# Side-chain swaps in a minibinder against a DUF6998 domain-containing protein

The target was a DUF6998 domain-containing protein from Mycobacteriales.

Target sequence: MHTLNRYRGTGPTGRDAPETRDRDTVTNPGYDPSTRSTPQLLQEWAAIMRELRHRDVVRTNNNPVGDIAEAIVHEYYGGERGGFSQAGWDIRSPEGHRIQVKGMRLTPTTKSRNLSPIRDSDYDFVVVVIFNEDFHVIEALRMSRNTVEEQFSHRAYVNGRIISVTAALRQHPGVEIVDLVPAYHRLHS

Starting binder: MFRSVEELYEYLVEQVARLTGRTRRQAAETILKYLNDQAAEGGKSPREIAEAYVEEFMMEVEDEQREQITEAVARNLPALMAEIARRLQ

Structure prediction before any mutation:
């Protein structure tokens, strides 16, 4: 991700990013949430969510993890995104593959590794996007419908199959690591 | 926090109906069956049953809210099951 994109045929300036003793740069004093009132934080949160919706990265006003995962996977594969109630798949690639997208945000207190249910077989493969607390992409897994159905039984209570993102799943030969970090950084570029 | 068992019921049924794609009545039946099955296994406290419920149905809910739901279900488990049964009749 450290590709310089502003070369114009001039020689280097001695380094790609400025290093400075400016304390404003080191401490970044322009934003400190602990100094904001609760109403200020709520207003700032709303403004951020409106901008993310404007960028078509988020489609809801609530927990955006799934929407962000879909935006990244769409950036990676191209094609079209499904509608709100599209069953089975979230993205149809230019090659015609039907892609189910699942997202998970891991915080220090996160205990569950279960994703939301997949309720039918109307997809070709699933991509799981895993975020840290700050919404950086830390991992992405791809597996075919056959792998999902082989590894995860249909569960009657939830009316679907639940992928559990465990160490064993990561080691399964049908599960492929996908590098989505470049696509994440290209959102709204 | 929930202010009543009825409010908790409405929340849980709505969440499970959305999660499963079932009707609200089917969701209520699903919840009651699940809670009964967990209790029938024996050796589980109301807290342990509530934790199992949240793990099964609340994967789309933020972790802080999951804890609030766990506490509400655990604290109200007999009353919640009775309320669901009453509404299904």
């Amino acid at each position: 991700m450290h590709t310089l994109n502003r070369y114009r045929g001039t020689g280097p300036t001695g380094r790609d990013a400025p290093e400075t003793r400016d304390r404003d740069t080191v401490t970044n004093p322009g934003y400190d949430p602990s100094t904001r009132s609760t109403p200020q934080l709520l207003q700032e949160w709303a403004a951020i969510m409106r901008e993310l919706r404007h960028r078509d990265v988020v489609r809801t006003n609530n927990n955006p993890v799934g929407d962000i995962a879909e935006a990244i996977v769409h950036e990676y594969y191209g094609g079209e995104r499904g509608g709100f109630s599209q069953a089975g798949w979230d993205i149809r690639s230019p090659e015609g593959h039907r892609i189910q997208v699942k997202g998970m945000r891991l915080t220090p207190t996160t205990k569950s590794r279960n994703l939301s249910p997949i309720r039918d077989s109307d997809y070709d493969f699933v991509v799981v996007v895993i975020f840290n607390e700050d919404f950086h992409v830390i991992e992405a897994l791809r597996m075919s419908r056959n792998t999902v159905e082989e590894q995860f039984s249909h569960r009657a209570y939830v009316n679907g199959r639940i992928i559990s993102v465990t160490a064993a799943l990561r080691q399964h030969p049908g599960v492929e690591i996908v590098d989505l970090v470049p696509a994440y950084h290209r959102l709204h570029s | 926090m929930f202010r009543s068992v009825e409010e908790l019921y409405e929340y849980l049924v709505e969440q499970v109906a959305r999660l499963t794609g079932r009707t609200r009545r089917q969701a209520a039946e699903t919840i009651l069956k699940y809670l009964n099955d967990q209790a029938a296994e024996g050796g589980k406290s109301p807290r342990e049953i509530a934790e199992a419920y949240v793990e099964e149905f609340m994967m789309e809910v933020e972790d802080e809210q999951r804890e609030q739901i766990t506490e509400a279900v655990a604290r109200n488990l007999p009353a919640l099951m009775a309320e669901i049964a009453r509404r299904l009749q």

Every structure and every effect on binding described here was predicted by computation, and none was measured.

## Step 1: T30H

The swap T30H, in the binder's second helix, left the ranking about where it was. Threonine had rested against target Y157, whereas histidine only grazed that residue and its neighbor A156. The larger ring formed no close contact that might have improved on threonine, and the starting design remained the current lead.

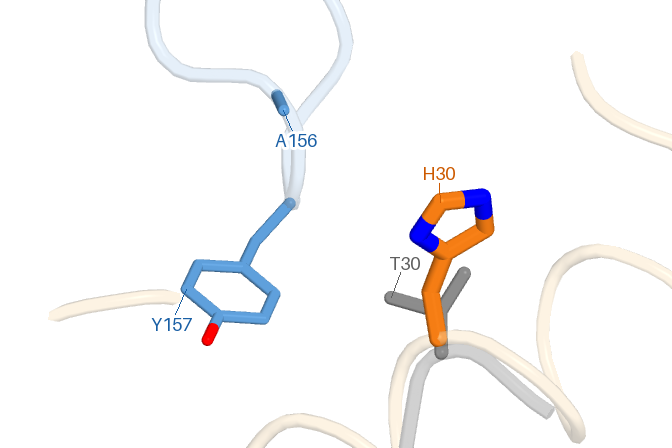
T30H beside target A156 and Y157, with the old side chain in gray, the new one in orange and target residues in blue. Only one of the repeated predictions is pictured each time, with dashes for its possible hydrogen bonds; the text follows the consensus of the predictions, so the two can differ.

## Step 2: Y34K

Y34K, one turn further along the same helix, ranked lower. The binder's tyrosine had lain against target Y157, and the lysine variant could not be placed reliably on the target. A flexible, charged chain was probably a poor substitute for a broad aromatic face, although the uncertain pose left its contacts unknown. Y34 was retained.

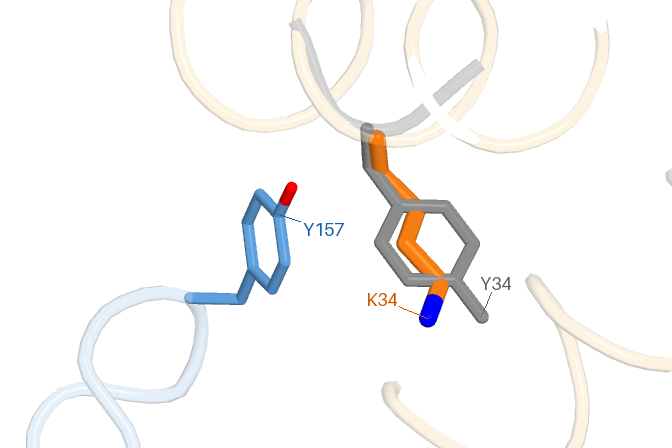
Y34K near target Y157, with the variant superimposed on the earlier design's pose.

## Step 3: M59F

M59F, in the loop between binder helices 3 and 4, came out ahead in the prediction. Methionine had touched target L115 and S116. Phenylalanine kept those contacts and extended them to N114, P117 and I162, suggesting that its rigid, nonpolar ring covered this partly hydrophobic patch more fully.

Elsewhere, binder E56 lost contact with target V158, and binder E60 with target S116. The gain evidently outweighed these losses, and the F59 variant became the current lead.

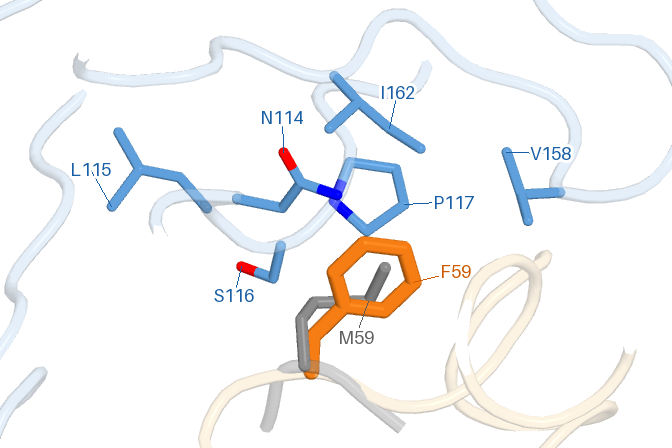
M59F among target N114, L115, S116, P117, V158 and I162.

## Step 4: E56Y

The predicted effect of E56Y, in binder helix 3, was strongly negative. In the current lead, glutamate formed a salt bridge with target R155 and leaned against Y157. With tyrosine, the prediction did not settle on a dependable arrangement of the complex. The swap both removed a charge and introduced a bulky, rigid ring that may have been hard to accommodate, but this step could not separate the two effects. It was discarded.

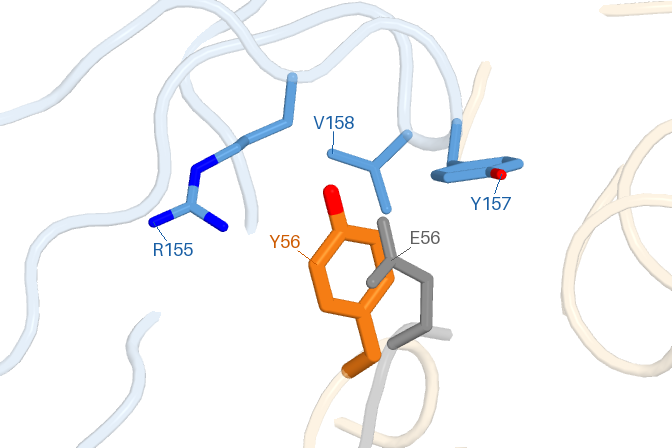
E56Y near target R155, Y157 and V158.

## Step 5: E56M

With E56M at the same helix 3 position, the design ranked higher. Methionine gave up the salt bridge to target R155 but nestled against both Y157 and V158. Binder D63 also gained a contact with target T109.

The salt bridge was therefore dispensable, and its loss alone was unlikely to explain the tyrosine result. The site appeared to suit a flexible hydrophobic chain able to adapt to the target's aromatic and branched side chains. M56 joined F59 in the current lead.

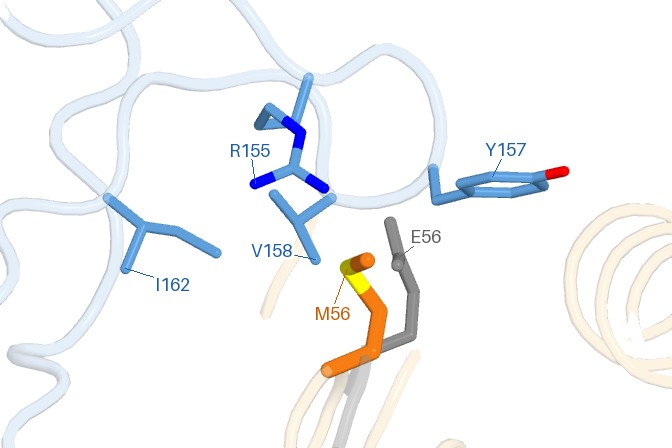
E56M with target R155, Y157, V158 and I162.

## Step 6: E55H

E55H, at the neighboring position in helix 3, had an essentially neutral predicted effect. Glutamate had formed a hydrogen bond with target N114, which histidine merely brushed. In the second helix, binder K33 gained a contact with target Y157. Either that contact compensated or the hydrogen bond contributed little, as can happen where water competes for polar groups. E55 stayed.

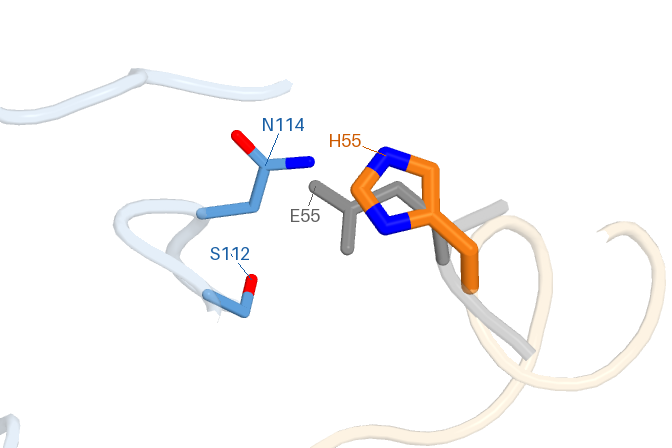
E55H beside target S112 and N114.

## Step 7: R22Y and M81K

Two swaps were made together, R22Y in the loop after binder helix 1 and M81K in helix 4, and the variant came out ahead in the prediction. Arginine had hydrogen-bonded to the backbone of target A156 and Y157. Tyrosine retained the bond to A156, lost the one to Y157 and settled against N159, offering both a polar tip and a flat surface.

Neither methionine nor lysine at position 81 maintained contact with the target. The visible interface change thus lay at position 22, but neither swap was tested alone, so the gain could be credited only to the pair. Both were carried forward.

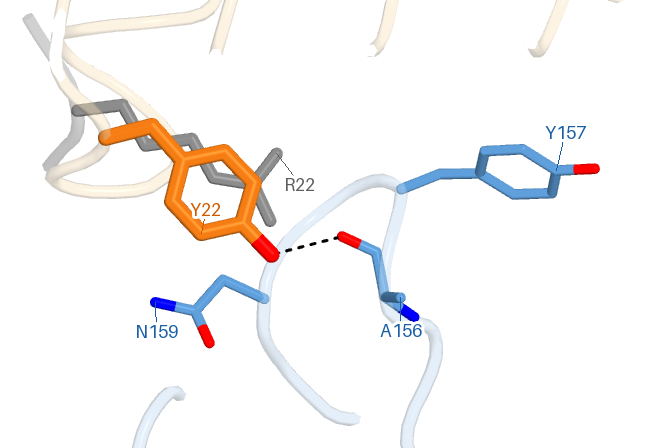
R22Y with target A156, Y157 and N159.

## Step 8: V61I

The ranking hardly moved with V61I, in the loop between binder helices 3 and 4. Neither branched side chain engaged the target consistently, so isoleucine's extra carbon added no evident interface. The adjacent binder residue E60 lost a backbone hydrogen bond to target N63, with no apparent penalty. The current lead kept V61.

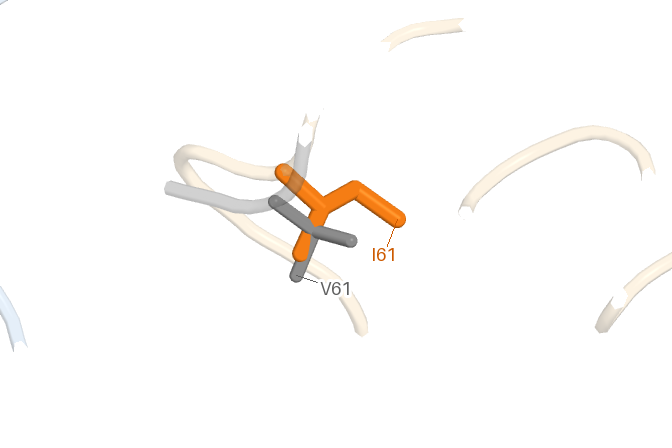
V61I, with no target residue near enough to be drawn.

## Step 9: Q65E

Q65E, in binder helix 4, ranked level with the current lead. The swap added a negative charge with little change in shape, at a position that had no lasting target contact before or after. The backbone hydrogen bond between binder E60 and target N63 again disappeared, suggesting that it carried little weight. The swap was not adopted.

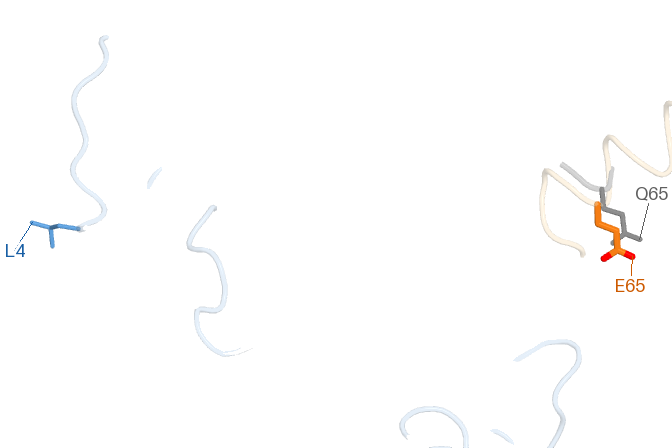
Q65E with target L4.

## Step 10: F59M

F59M restored the original loop residue and came out behind in the prediction. Methionine still reached target L115, S116 and I162, but lacked phenylalanine's contacts with N114 and P117. Binder L19 also lost its contact with target V158, binder T20 no longer rested against target N159, and the backbone bond from binder E60 to target N63 was absent.

Binder E60 regained contact with target S116 and binder D63 hydrogen-bonded to target T110, but these did not make up the difference. The reversal supported the value of the ring in a background that now included the other accepted swaps. F59 was kept.

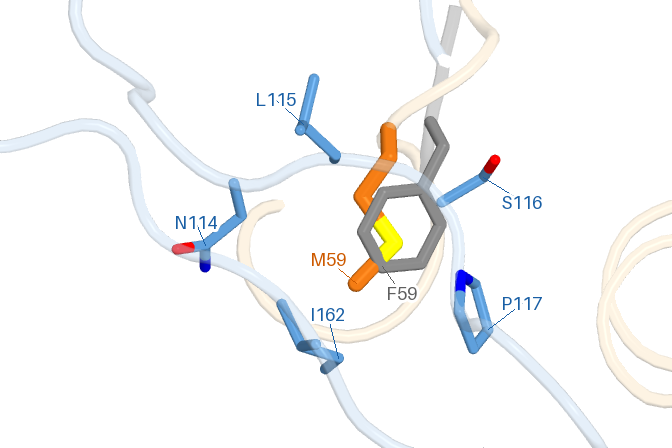
F59M among target N114, L115, S116, P117 and I162.

## Step 11: L19V and E51D

Combining L19V in binder helix 1 with E51D in helix 3 produced no clear change in rank. Leucine had spanned target P117 and V158, while the shorter valine reached only P117. Binder T20 also ceased to lean on target N159. Position 51 had no persistent target contact with either acidic residue.

The smaller hydrophobic footprint seemed to be tolerated, although an offsetting effect of E51D could not be excluded. Neither swap was carried forward.

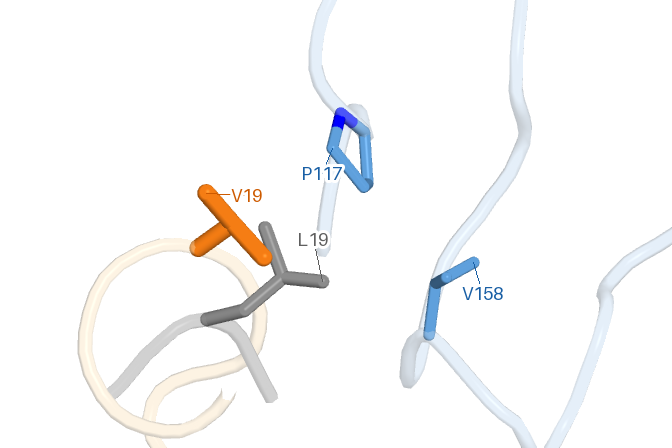
L19V beside target P117 and V158.

## Step 12: E64D

For E64D, in binder helix 4, the predicted effect was negligible. Aspartate preserved the negative charge on a shorter side chain, and neither residue held a stable contact with the target. There was no evident interaction for the shortening to disturb, and the current lead was unchanged.

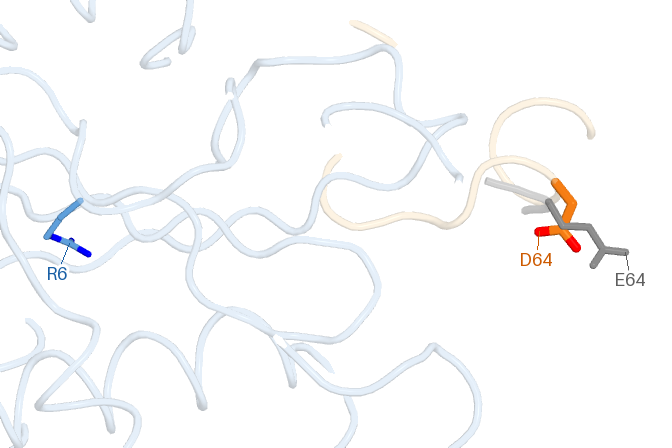
E64D with target R6.

## Step 13: E14R

E14R, in binder helix 1, came out neither ahead nor behind in the prediction. The swap reversed the charge, but arginine, like glutamate, found no regular partner on the target. Charge at this position appeared to matter little to the modelled complex, and E14 remained.

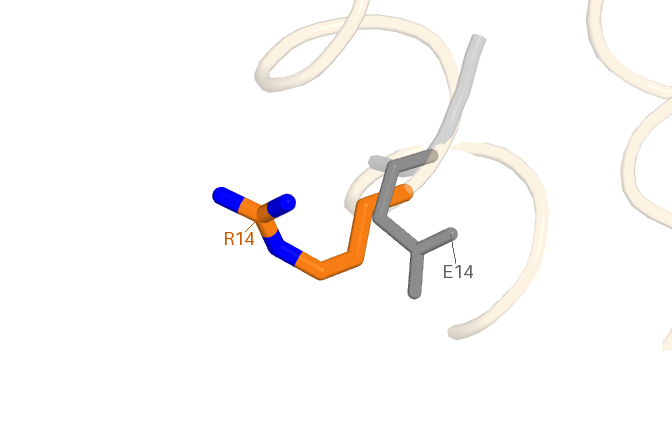
E14R, with no target residue within drawing range.

## Step 14: F59N

The predicted effect of F59N, in the loop after binder helix 3, was negative. Asparagine touched target L115 and S116 but lost N114, P117 and I162. Binder E60 picked up a contact with target S116, and binder D63 both touched and hydrogen-bonded to target T110, without rescuing the variant.

A short polar side chain probably left the patch's nonpolar surface poorly covered. Both methionine and asparagine had now ranked below phenylalanine, and both had failed to reach target N114 and P117. The current lead retained F59.

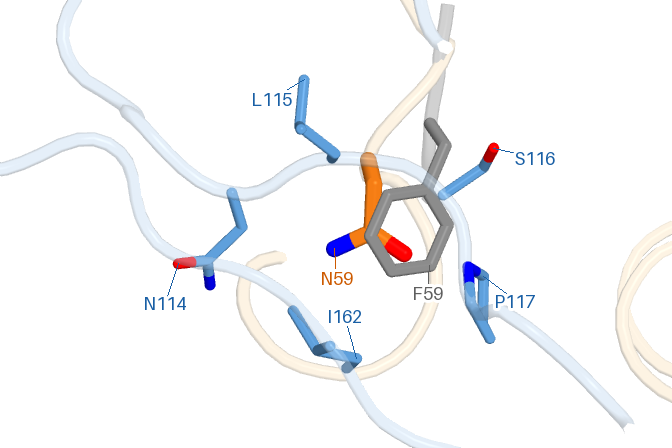
F59N among target N114, L115, S116, P117 and I162.

## Step 15: D63E

D63E, near the start of binder helix 4, ranked about the same as the current lead. Aspartate had formed hydrogen bonds with target T107 and T109, whereas the longer glutamate simply rested against T109. The contacts did not explain why losing these bonds cost so little, though the shifting partners of D63 in earlier steps suggested a loosely defined interaction. D63 was kept.

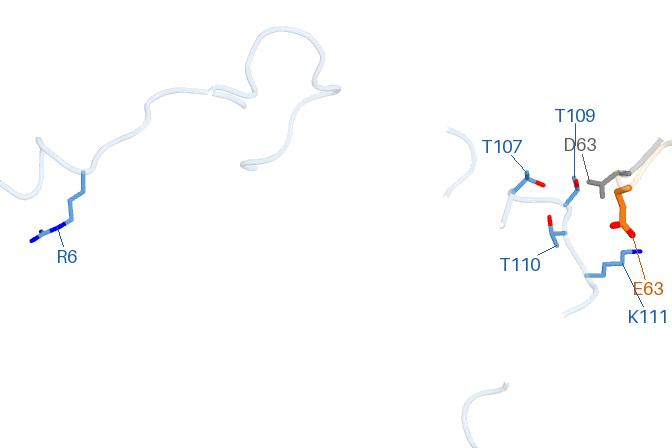
D63E with target R6, T107, T109, T110 and K111.

## Step 16: L19V and Q65E

L19V in binder helix 1 was paired with Q65E in helix 4, and the predicted effect was neutral overall. Valine again kept target P117 while losing V158, and binder T20 again stopped resting against target N159. Position 65 still had no sustained contact.

Because Q65E alone had also been neutral, this result strengthened the inference that position 19 tolerated a smaller hydrophobic residue. The current lead kept L19 and Q65.

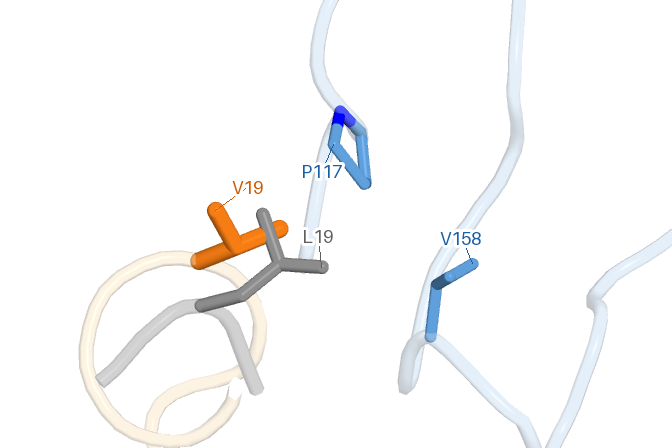
L19V next to target P117 and V158.

## Step 17: R18G

R18G, in binder helix 1, made no appreciable difference to the ranking. In the current lead, arginine only skimmed target R119, and glycine did the same. That the whole side chain could be removed suggested it contributed little to predicted binding. The swap was not retained.

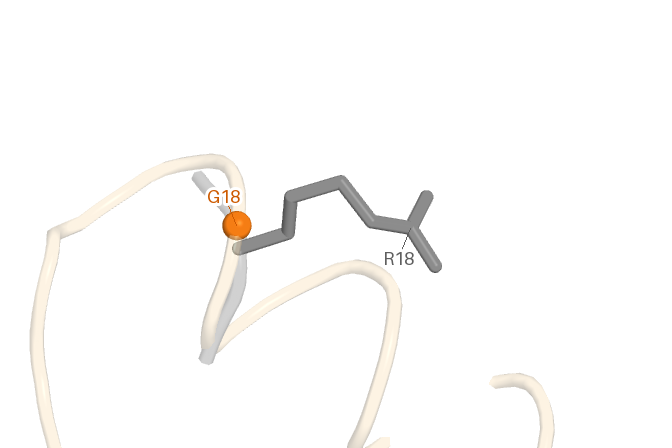
R18G, with no target residue close enough to show.

## Step 18: R18W

With R18W at the same helix 1 position, the design drew level with the current lead in the prediction. Tryptophan, like arginine, made only a glancing contact with target R119, and its large ring gained no firm hold. Similar results for arginine, glycine and tryptophan indicated little preference for size or charge here. R18 stayed.

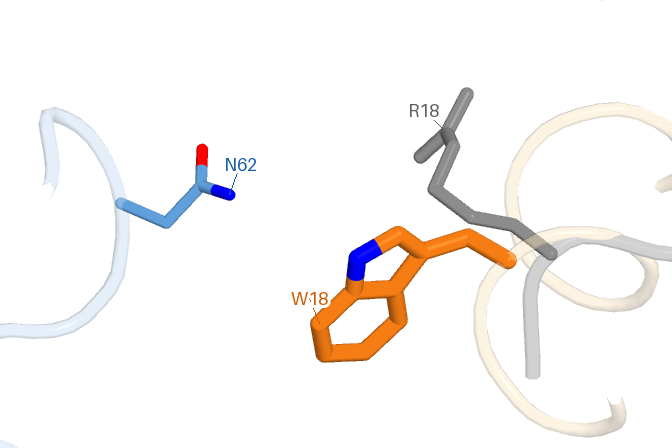
R18W with target N62.

## Final design and target preferences

The best design overall was the one reached in step 7, carrying R22Y, E56M, M59F and M81K. It ranked far higher than the starting binder, and its interface was predicted with confidence.

Final binder: MFRSVEELYEYLVEQVARLTGYTRRQAAETILKYLNDQAAEGGKSPREIAEAYVEMFMFEVEDEQREQITEAVARNLPALKAEIARRLQ

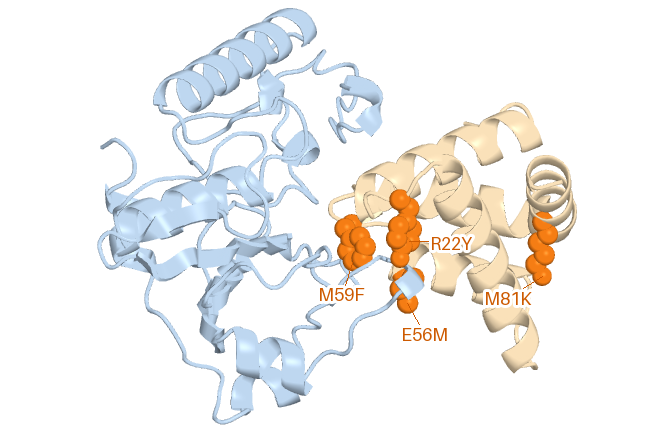
The whole final complex, with the target in pale blue, the binder in pale orange and the side chains that differ from the start as orange spheres.

The predictions favored nonpolar coverage of two neighboring target patches. Around target Y157 and V158, they preferred a flexible methionine at binder position 56, even at the cost of a salt bridge, and tyrosine over lysine at position 34. Binder T30 and F57 also lined this patch, and binder D37 hydrogen-bonded to target Y157. Across target N114 to P117 and I162, they favored phenylalanine at binder position 59, the broadest of the side chains tried there.

Binder L19 linked the patches, although valine was tolerated. Beside it, binder T20 made backbone hydrogen bonds with target R119 and N159, and Y22 engaged target A156 and N159. F57, D37 and T20 were never varied, and Y22 was favored only together with K81. Hydrogen bonds from binder positions 55, 60 and 63 appeared expendable, and the swaps tried at 14, 18, 51, 61, 64 and 65 offered no gain.

The choices to avoid, according to the predictions, were lysine at binder position 34, methionine or asparagine at 59, and above all tyrosine at 56. Aromatic bulk was favored only at particular sites, where it could lie against the target's surface.